# A nanobody on the loop face of a cyanobacterial pentapeptide repeat protein

The residue that gives this site its character is a phenylalanine held out on a loop, a greasy aromatic ring with small glycine and alanine neighbors. A second exposed phenylalanine lies nearby, and acidic and polar groups line the edge. The target is a pentapeptide repeat-containing protein from Cyanophyceae, possibly one domain of it, and the binder is a nanobody. Everything below, poses and outcomes alike, comes from computation; nothing was measured, and whether any of these designs binds is unknown.

Target sequence: MDANELLKRYENGETKFLEANLNGVNLFGADLIDITLNKADLSNAILIFSYLNRGILNKANLVCTKLNGANLNQASLIDANLHDANLHGATLQGADLRGAVMPDGTIND

Starting nanobody: QVQLVESGGGLVQPGGSLRLSCAASGFTDDDYIMGWFRQDPGKEREFVAALKWPDGIAAYADSVKGRFTISRDNAKNTLYLQMNNPKPEDTAVYYCARRPVGLKSSSEDNNIYWGQGTQVTVSS

Residues are numbered sequentially along each chain as shown, not by an antibody scheme.

The two rings are the target's Phe28 and Phe49. In the starting model, the binder's Ile33 (CDR1) and Ala50 (CDR2) touched both. Lys52, Ile57 and Ala59, all in CDR2, lay against Phe49. From CDR3, Arg99 hydrogen-bonded to the backbone of Phe28, Ile112 touched the same residue, and Asn110 reached the target's Leu7 and Glu11.

## The Phe28 loop and Arg99

The first candidate carried Ala50Leu/Arg99Asn/Ser107Val. Predicted affinity fell sharply, and the starting design was kept. Arg99 had held the Phe28 backbone and covered Phe28 and Gly29, while Ala50 sat against both phenylalanines and Ser107 had no lasting contact. The model could not place the new complex reliably, so its contacts cannot be read. Asparagine is shorter than arginine and uncharged, which may have cost the grip on the loop, but the three changes were not separated.

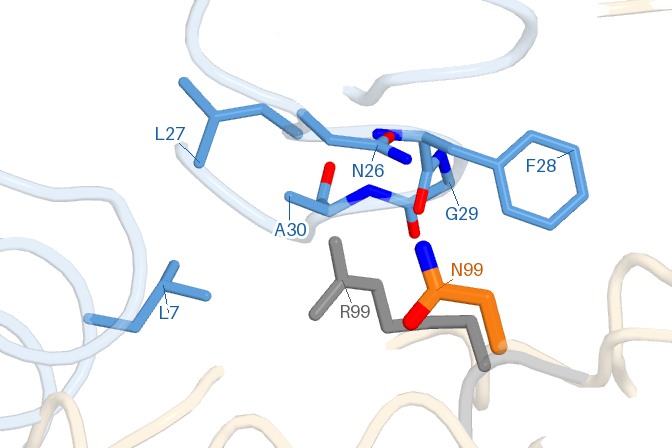
Arg99Asn near the target's Phe28, Gly29 and Leu27, with the variant laid onto the earlier design's pose; the old side chain is gray, the new one orange and the target's residues blue. Dashes in these pictures mark polar contacts in a single prediction; only those that persist from model to model count as bonds in the text.

Next came Ile33Tyr/Ala50Val/Arg99Phe, modelled as a large loss; the starting design still stood. Ile33 had touched Phe28, Gly29 and Phe49. Again no trustworthy placement emerged. Phenylalanine offers an aromatic ring but cannot make arginine's side-chain hydrogen bond, a likely part of the problem, though the other two changes may share it.

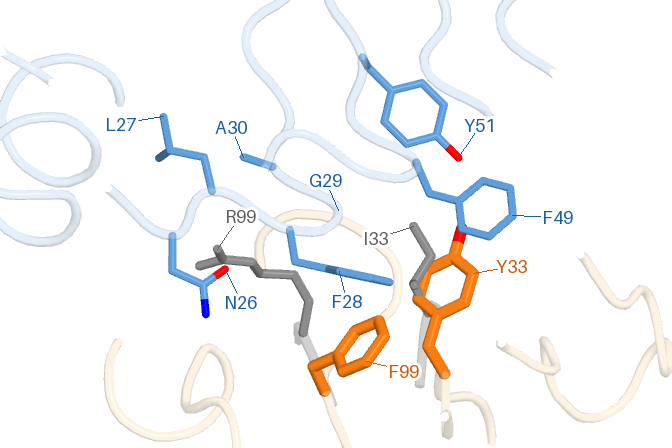
Arg99Phe and Ile33Tyr beside the target's Phe28, Gly29 and Phe49.

## The Phe49 side, from CDR2 to CDR1

Ala50Ile/Ala59Leu/Asn110Ser was predicted to destabilize the complex, so it was set aside. On paper it gained contacts: Ile50 added Ile48 to the two phenylalanines, and Leu59 added Asn68 to Phe49. Ser110 kept the hydrogen bond to Glu11 but lost Asn110's contact with Leu7. The bulkier CDR2 side chains may have crowded a surface that alanine already fitted, though the serine could also have contributed.

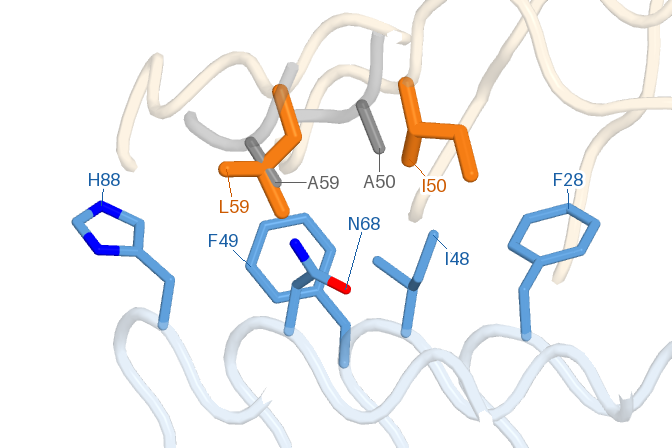
Ala50Ile and Ala59Leu near the target's Phe28, Ile48, Phe49 and Asn68.

The candidate with Ile33Val/Ile57Ser/Ile112Leu brought a predicted gain and became the best design so far, its three changes carried forward. Each new side chain met the same target residues as the old one: Val33 touched Phe28, Gly29 and Phe49, Ser57 lay on Phe49, and Leu112 on Phe28. The contacts therefore don't explain the gain, and none of the three can claim it alone.

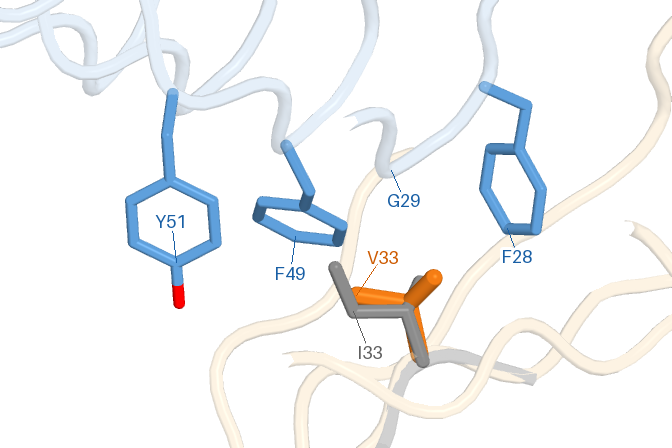
Ile33Val facing the target's Phe28, Gly29 and Phe49.

Leu51Glu/Ser57Lys/Ser105Asn left predicted affinity essentially unchanged, and the best design so far was retained. Residue 51 only grazed Phe49 in either form, and Lys57 lay on that ring just as Ser57 had. Ser105's light touch on Tyr10 and Asp31 vanished with asparagine. Contacts this slight may simply matter little.

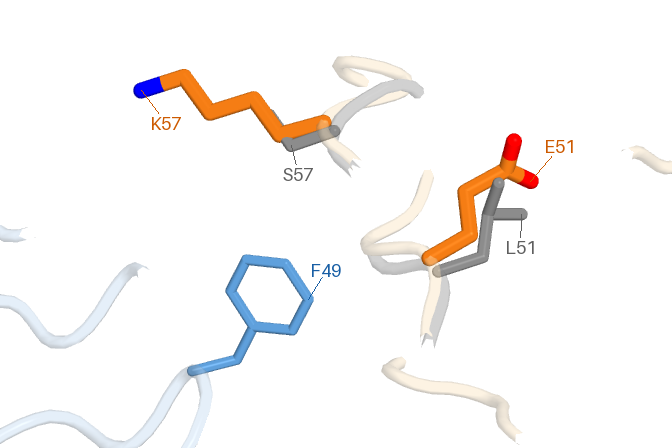
Ser57Lys and Leu51Glu beside the target's Phe49.

## Tyr10, Asp31 and the reach of CDR3

With Asp29Ser/Trp53Ser/Ala58Thr/Lys104Arg, predicted affinity rose, and all four changes were carried forward. Residues 29 and 53 had no lasting contact before or after, and residue 58 merely brushed Phe49 in both forms. The visible difference was at 104: lysine had skimmed Asp31, whereas arginine lay against it and hydrogen-bonded to Tyr10. Arginine's positive charge suits the acidic Asp31, a plausible source of the gain, but the other three changes came with it.

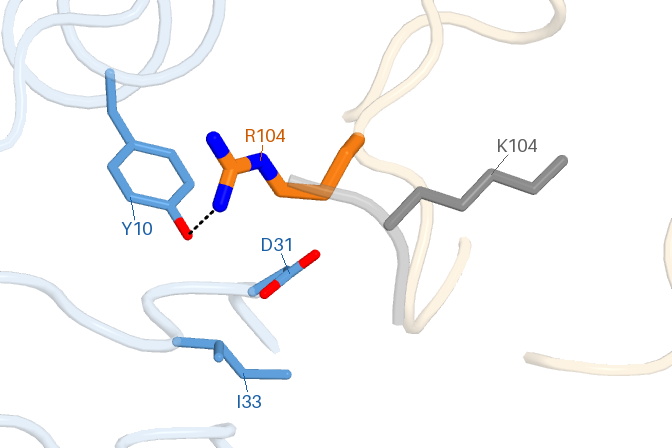
Lys104Arg near the target's Tyr10 and Asp31, with the old binder laid onto the new pose.

Lys52Gly/Arg99Ser/Gly102Ser gave a predicted loss and was not adopted. In the best design so far, Lys52 lay on Phe49 and Tyr51 and hydrogen-bonded to Tyr51; Gly52 only skimmed Phe49. Arg99 had bonded to the backbones of Asn26 and Phe28, and Ser99 kept some contact with Phe28 and Gly29 but neither bond. Residue 102 touched nothing steadily. Two long, charged side chains were cut short at once, which probably weakened the hold, though their shares cannot be told apart.

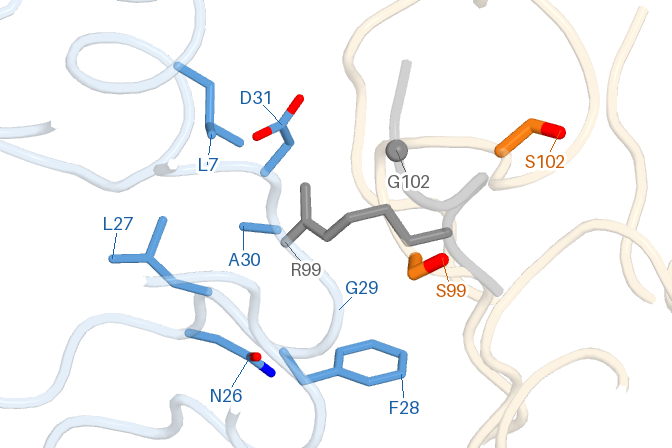
Arg99Ser and Gly102Ser near the target's Asn26, Phe28 and Gly29.

Arg99Asn/Gly102Ser/Leu112Val was also predicted to weaken binding, so the best design so far remained in place. This time the model placed Asn99, which hydrogen-bonded to the backbone of Gly29 but gave up Arg99's bonds to Asn26 and Phe28. Val112 stayed on Phe28, and residue 102 remained without lasting contact. Asparagine's shorter reach may again be the reason, with the change at 112 as a possible contributor.

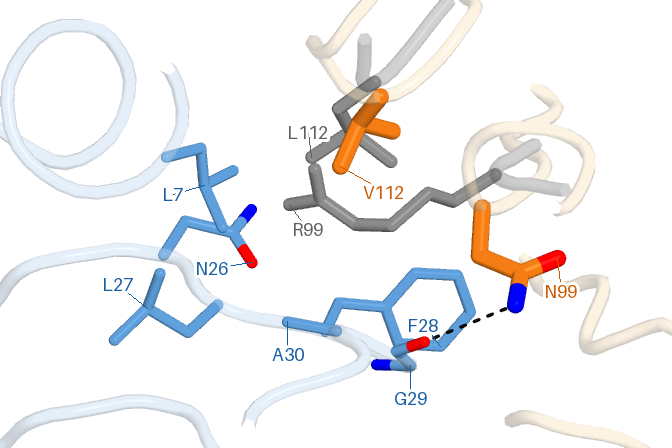
Arg99Asn and Leu112Val around the target's Phe28 and Gly29.

## Tyr51 and the middle of CDR3

Asp30Ser/Val101Thr/Gly102Leu came out level with the best design so far in the predictions and was not carried forward. Residue 30 lacked a steady partner in both forms, and Thr101 lay on Tyr51 as Val101 had. Leu102 newly reached Tyr51, while Lys52 lost its hydrogen bond to that residue. The two effects may have offset each other.

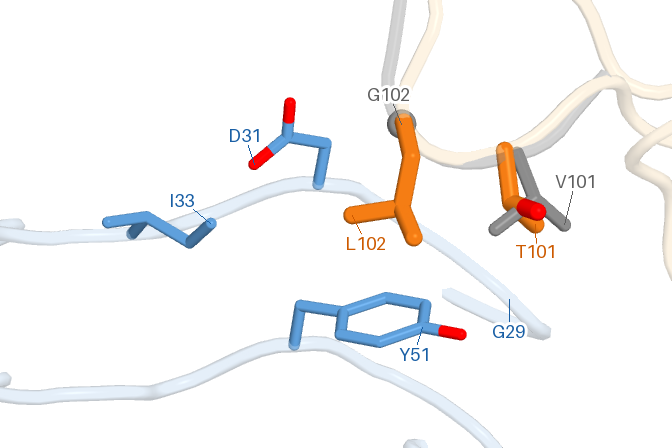
Val101Thr and Gly102Leu facing the target's Tyr51.

For Lys52Leu/Leu103Tyr/Arg104Trp, the model expected a severe drop in affinity, and the candidate was dropped. Leu52 kept Phe49 but lost Tyr51. Tyr103 gained Tyr51 where leucine had only grazed Asp31, while Trp104 lost both the Tyr10 hydrogen bond and the contact with Asp31. Tryptophan has no positive charge to offer Asp31, a likely handicap, though three changes were made together.

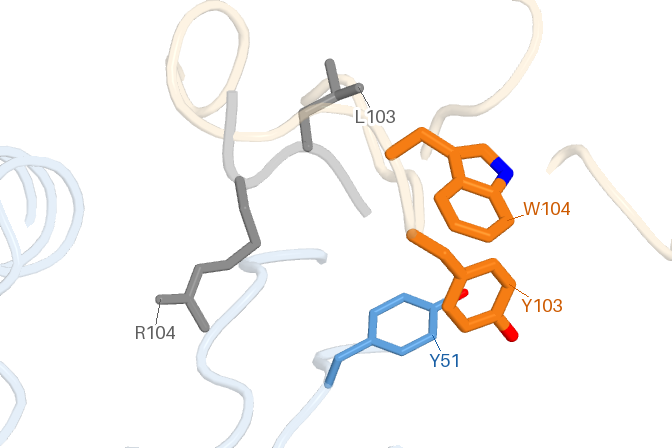
Arg104Trp and Leu103Tyr near the target's Tyr51, with the old binder laid onto the new pose.

Lys52Arg/Ser57Asp/Val101Lys/Leu112Tyr was predicted to destabilize the complex and went no further. Arg52 stayed on Phe49 but swapped its Tyr51 bond for one to the backbone of Gly69. Asp57 still lay on Phe49, and Lys101 slackened its contact with Tyr51. Tyr112 spread over Leu7, Leu27 and Phe28 and bonded to the backbones of the latter two, yet Arg99 lost its own bond to Phe28. The larger tyrosine may have disturbed Arg99; the combination does not settle it.

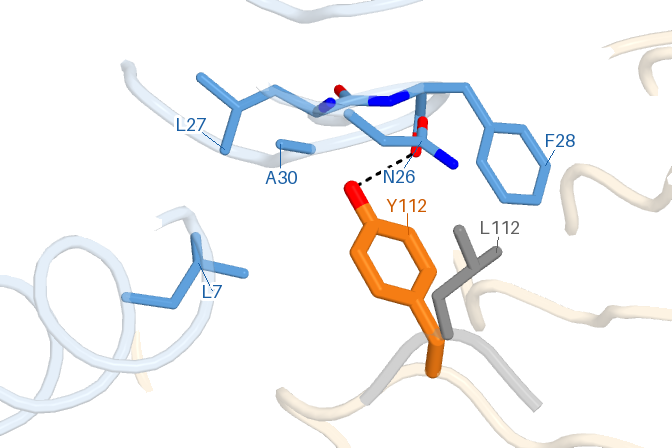
Leu112Tyr near the target's Leu7, Leu27 and Phe28.

## Glu11 and the CDR1 contact

In Val33Ile/Ala59Ile/Asn110Gly, predicted affinity fell, and the best design so far was kept. Ile33 met the same three residues as Val33, and Ile59 added Asn68 to Phe49. Asn110 had hydrogen-bonded to Glu11; Gly110 only skimmed Glu11 and Leu7. Glycine has no side chain to make that bond, which could explain part of the loss, though the larger residues at 33 and 59 may matter too.

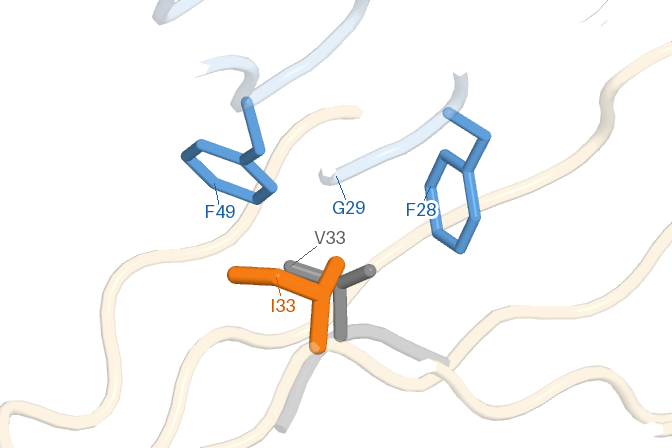
Val33Ile against the target's Phe28, Gly29 and Phe49.

## Positions beyond direct contact

Asp31Asn/Pro100Asn/Ser106Asn, all changes in the binder, was predicted to stabilize the complex. It became the best design so far, with all three asparagines carried forward. None of these positions made a lasting contact with the target before or after, so the contacts give no reason for the gain and cannot divide it among them.

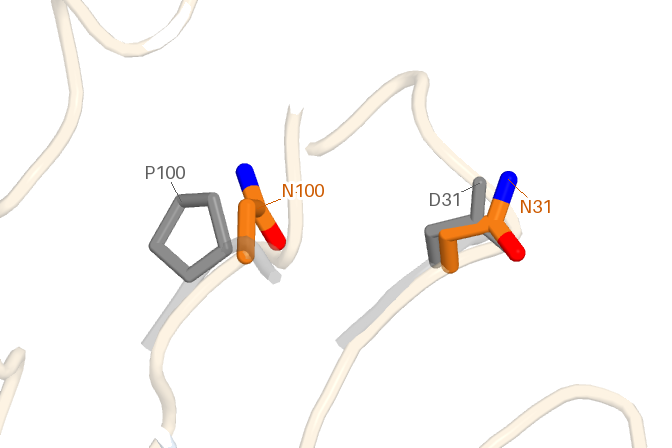
Pro100Asn and Asp31Asn, with no target residue close enough to be drawn.

Pro54Ser/Ser105Gly/Asn111Phe made no meaningful difference to predicted affinity, and the best design so far was left unchanged. All three positions stood clear of the target in both forms, which fits the flat result.

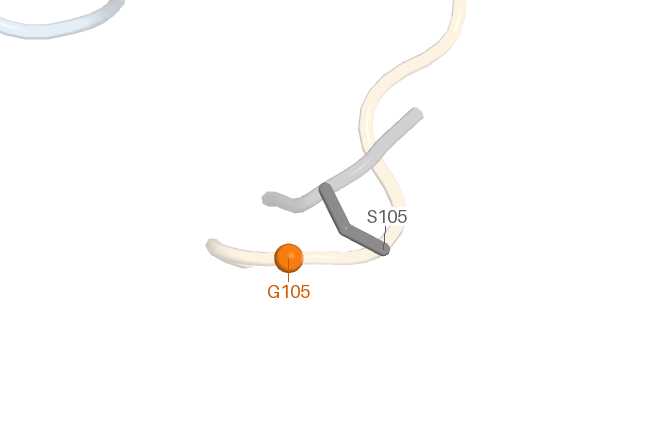
Ser105Gly, with no target residue close enough to be drawn.

## Phe49 and Glu11 once more

Ala50Trp/Thr58Val/Ala59Leu suffered a large predicted loss and was rejected. Trp50 reached Ile48 as well as both phenylalanines, and Leu59 added Asn68. Residue 58 brushed Phe49 as before, while Asn110's bond to Glu11 passed from its side chain to its backbone. More contact did not mean a better prediction, and the sheer size of tryptophan beside an enlarged residue 59 is a reasonable suspect.

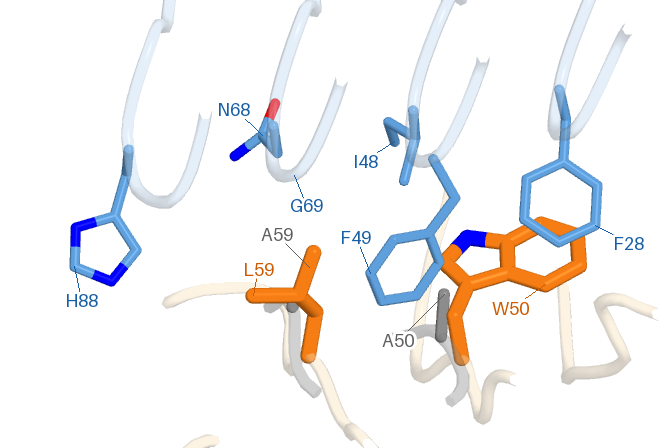
Ala50Trp and Ala59Leu near the target's Phe28, Ile48, Phe49 and Asn68.

Val33Leu/Glu108Thr/Asn110Ser was predicted to bind less well, so its changes were not kept. Leu33 touched the same residues as Val33, and Thr108 lost a faint contact with Glu11. Ser110 held its hydrogen bond to Glu11 but not Asn110's broader contact with Leu7 and Glu11. Serine's smaller size may account for some of the loss, though leucine at 33 cannot be excluded.

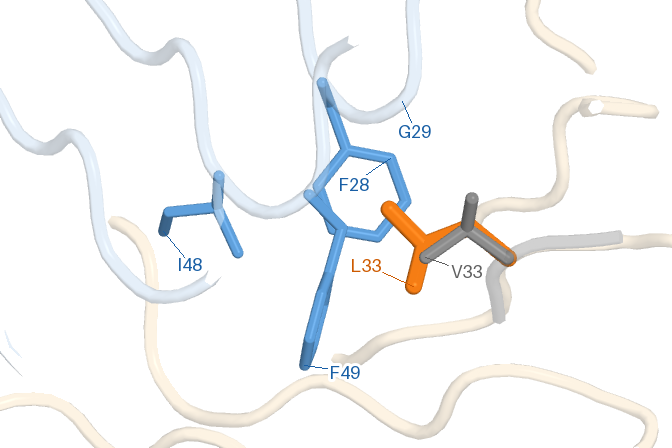
Val33Leu near the target's Phe28, Gly29 and Phe49.

The best design overall is therefore the one that gained the three asparagines at 31, 100 and 106, on top of the seven earlier changes. Its predicted improvement over the start is large.

Final nanobody: QVQLVESGGGLVQPGGSLRLSCAASGFTSDNYVMGWFRQDPGKEREFVAALKSPDGSTAYADSVKGRFTISRDNAKNTLYLQMNNPKPEDTAVYYCARRNVGLRSNSEDNNLYWGQGTQVTVSS

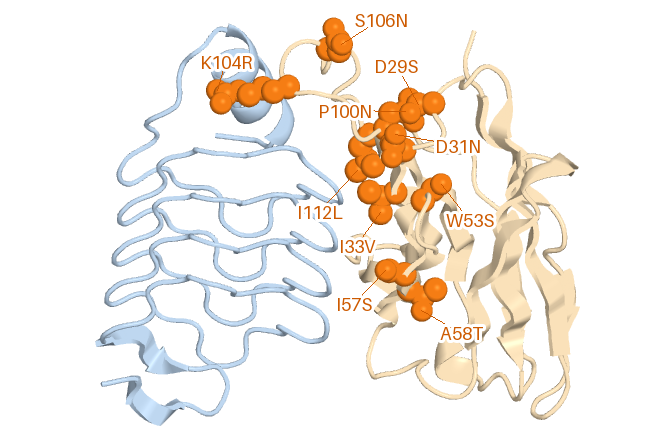
The whole final complex, with the target pale blue, the binder pale orange and the side chains that differ from the start shown as orange spheres.

## What this surface wants from a binder

The predictions favor a long, positively charged side chain at 99 that can bond to the backbone of the Phe28 loop. Asparagine, serine and phenylalanine there all accompanied losses, always alongside other changes. Arginine at 104 looks well suited to Tyr10 and Asp31, and tryptophan does not. Lysine is the safest choice at 52: glycine, leucine and even arginine came with losses, so charge alone may not be enough.

Against Phe28 and Phe49, fit seems to matter more than added contact. Small alanines are favored at 50 and 59, where every larger residue tried appeared in a losing combination. Valine is favored at 33 over isoleucine, leucine or tyrosine, and leucine at 112 over valine or tyrosine, though none of these was tested alone. At 57, serine and lysine scarcely differed, while aspartate appeared in a weaker candidate.

Near Glu11, asparagine at 110 is worth keeping, since serine and glycine both came with losses. Position 105 seems tolerant, as asparagine and glycine each left the prediction flat. Finally, residues outside the contact surface still deserve attention: the asparagines at 31, 100 and 106 helped as a group, for reasons the contacts do not reveal.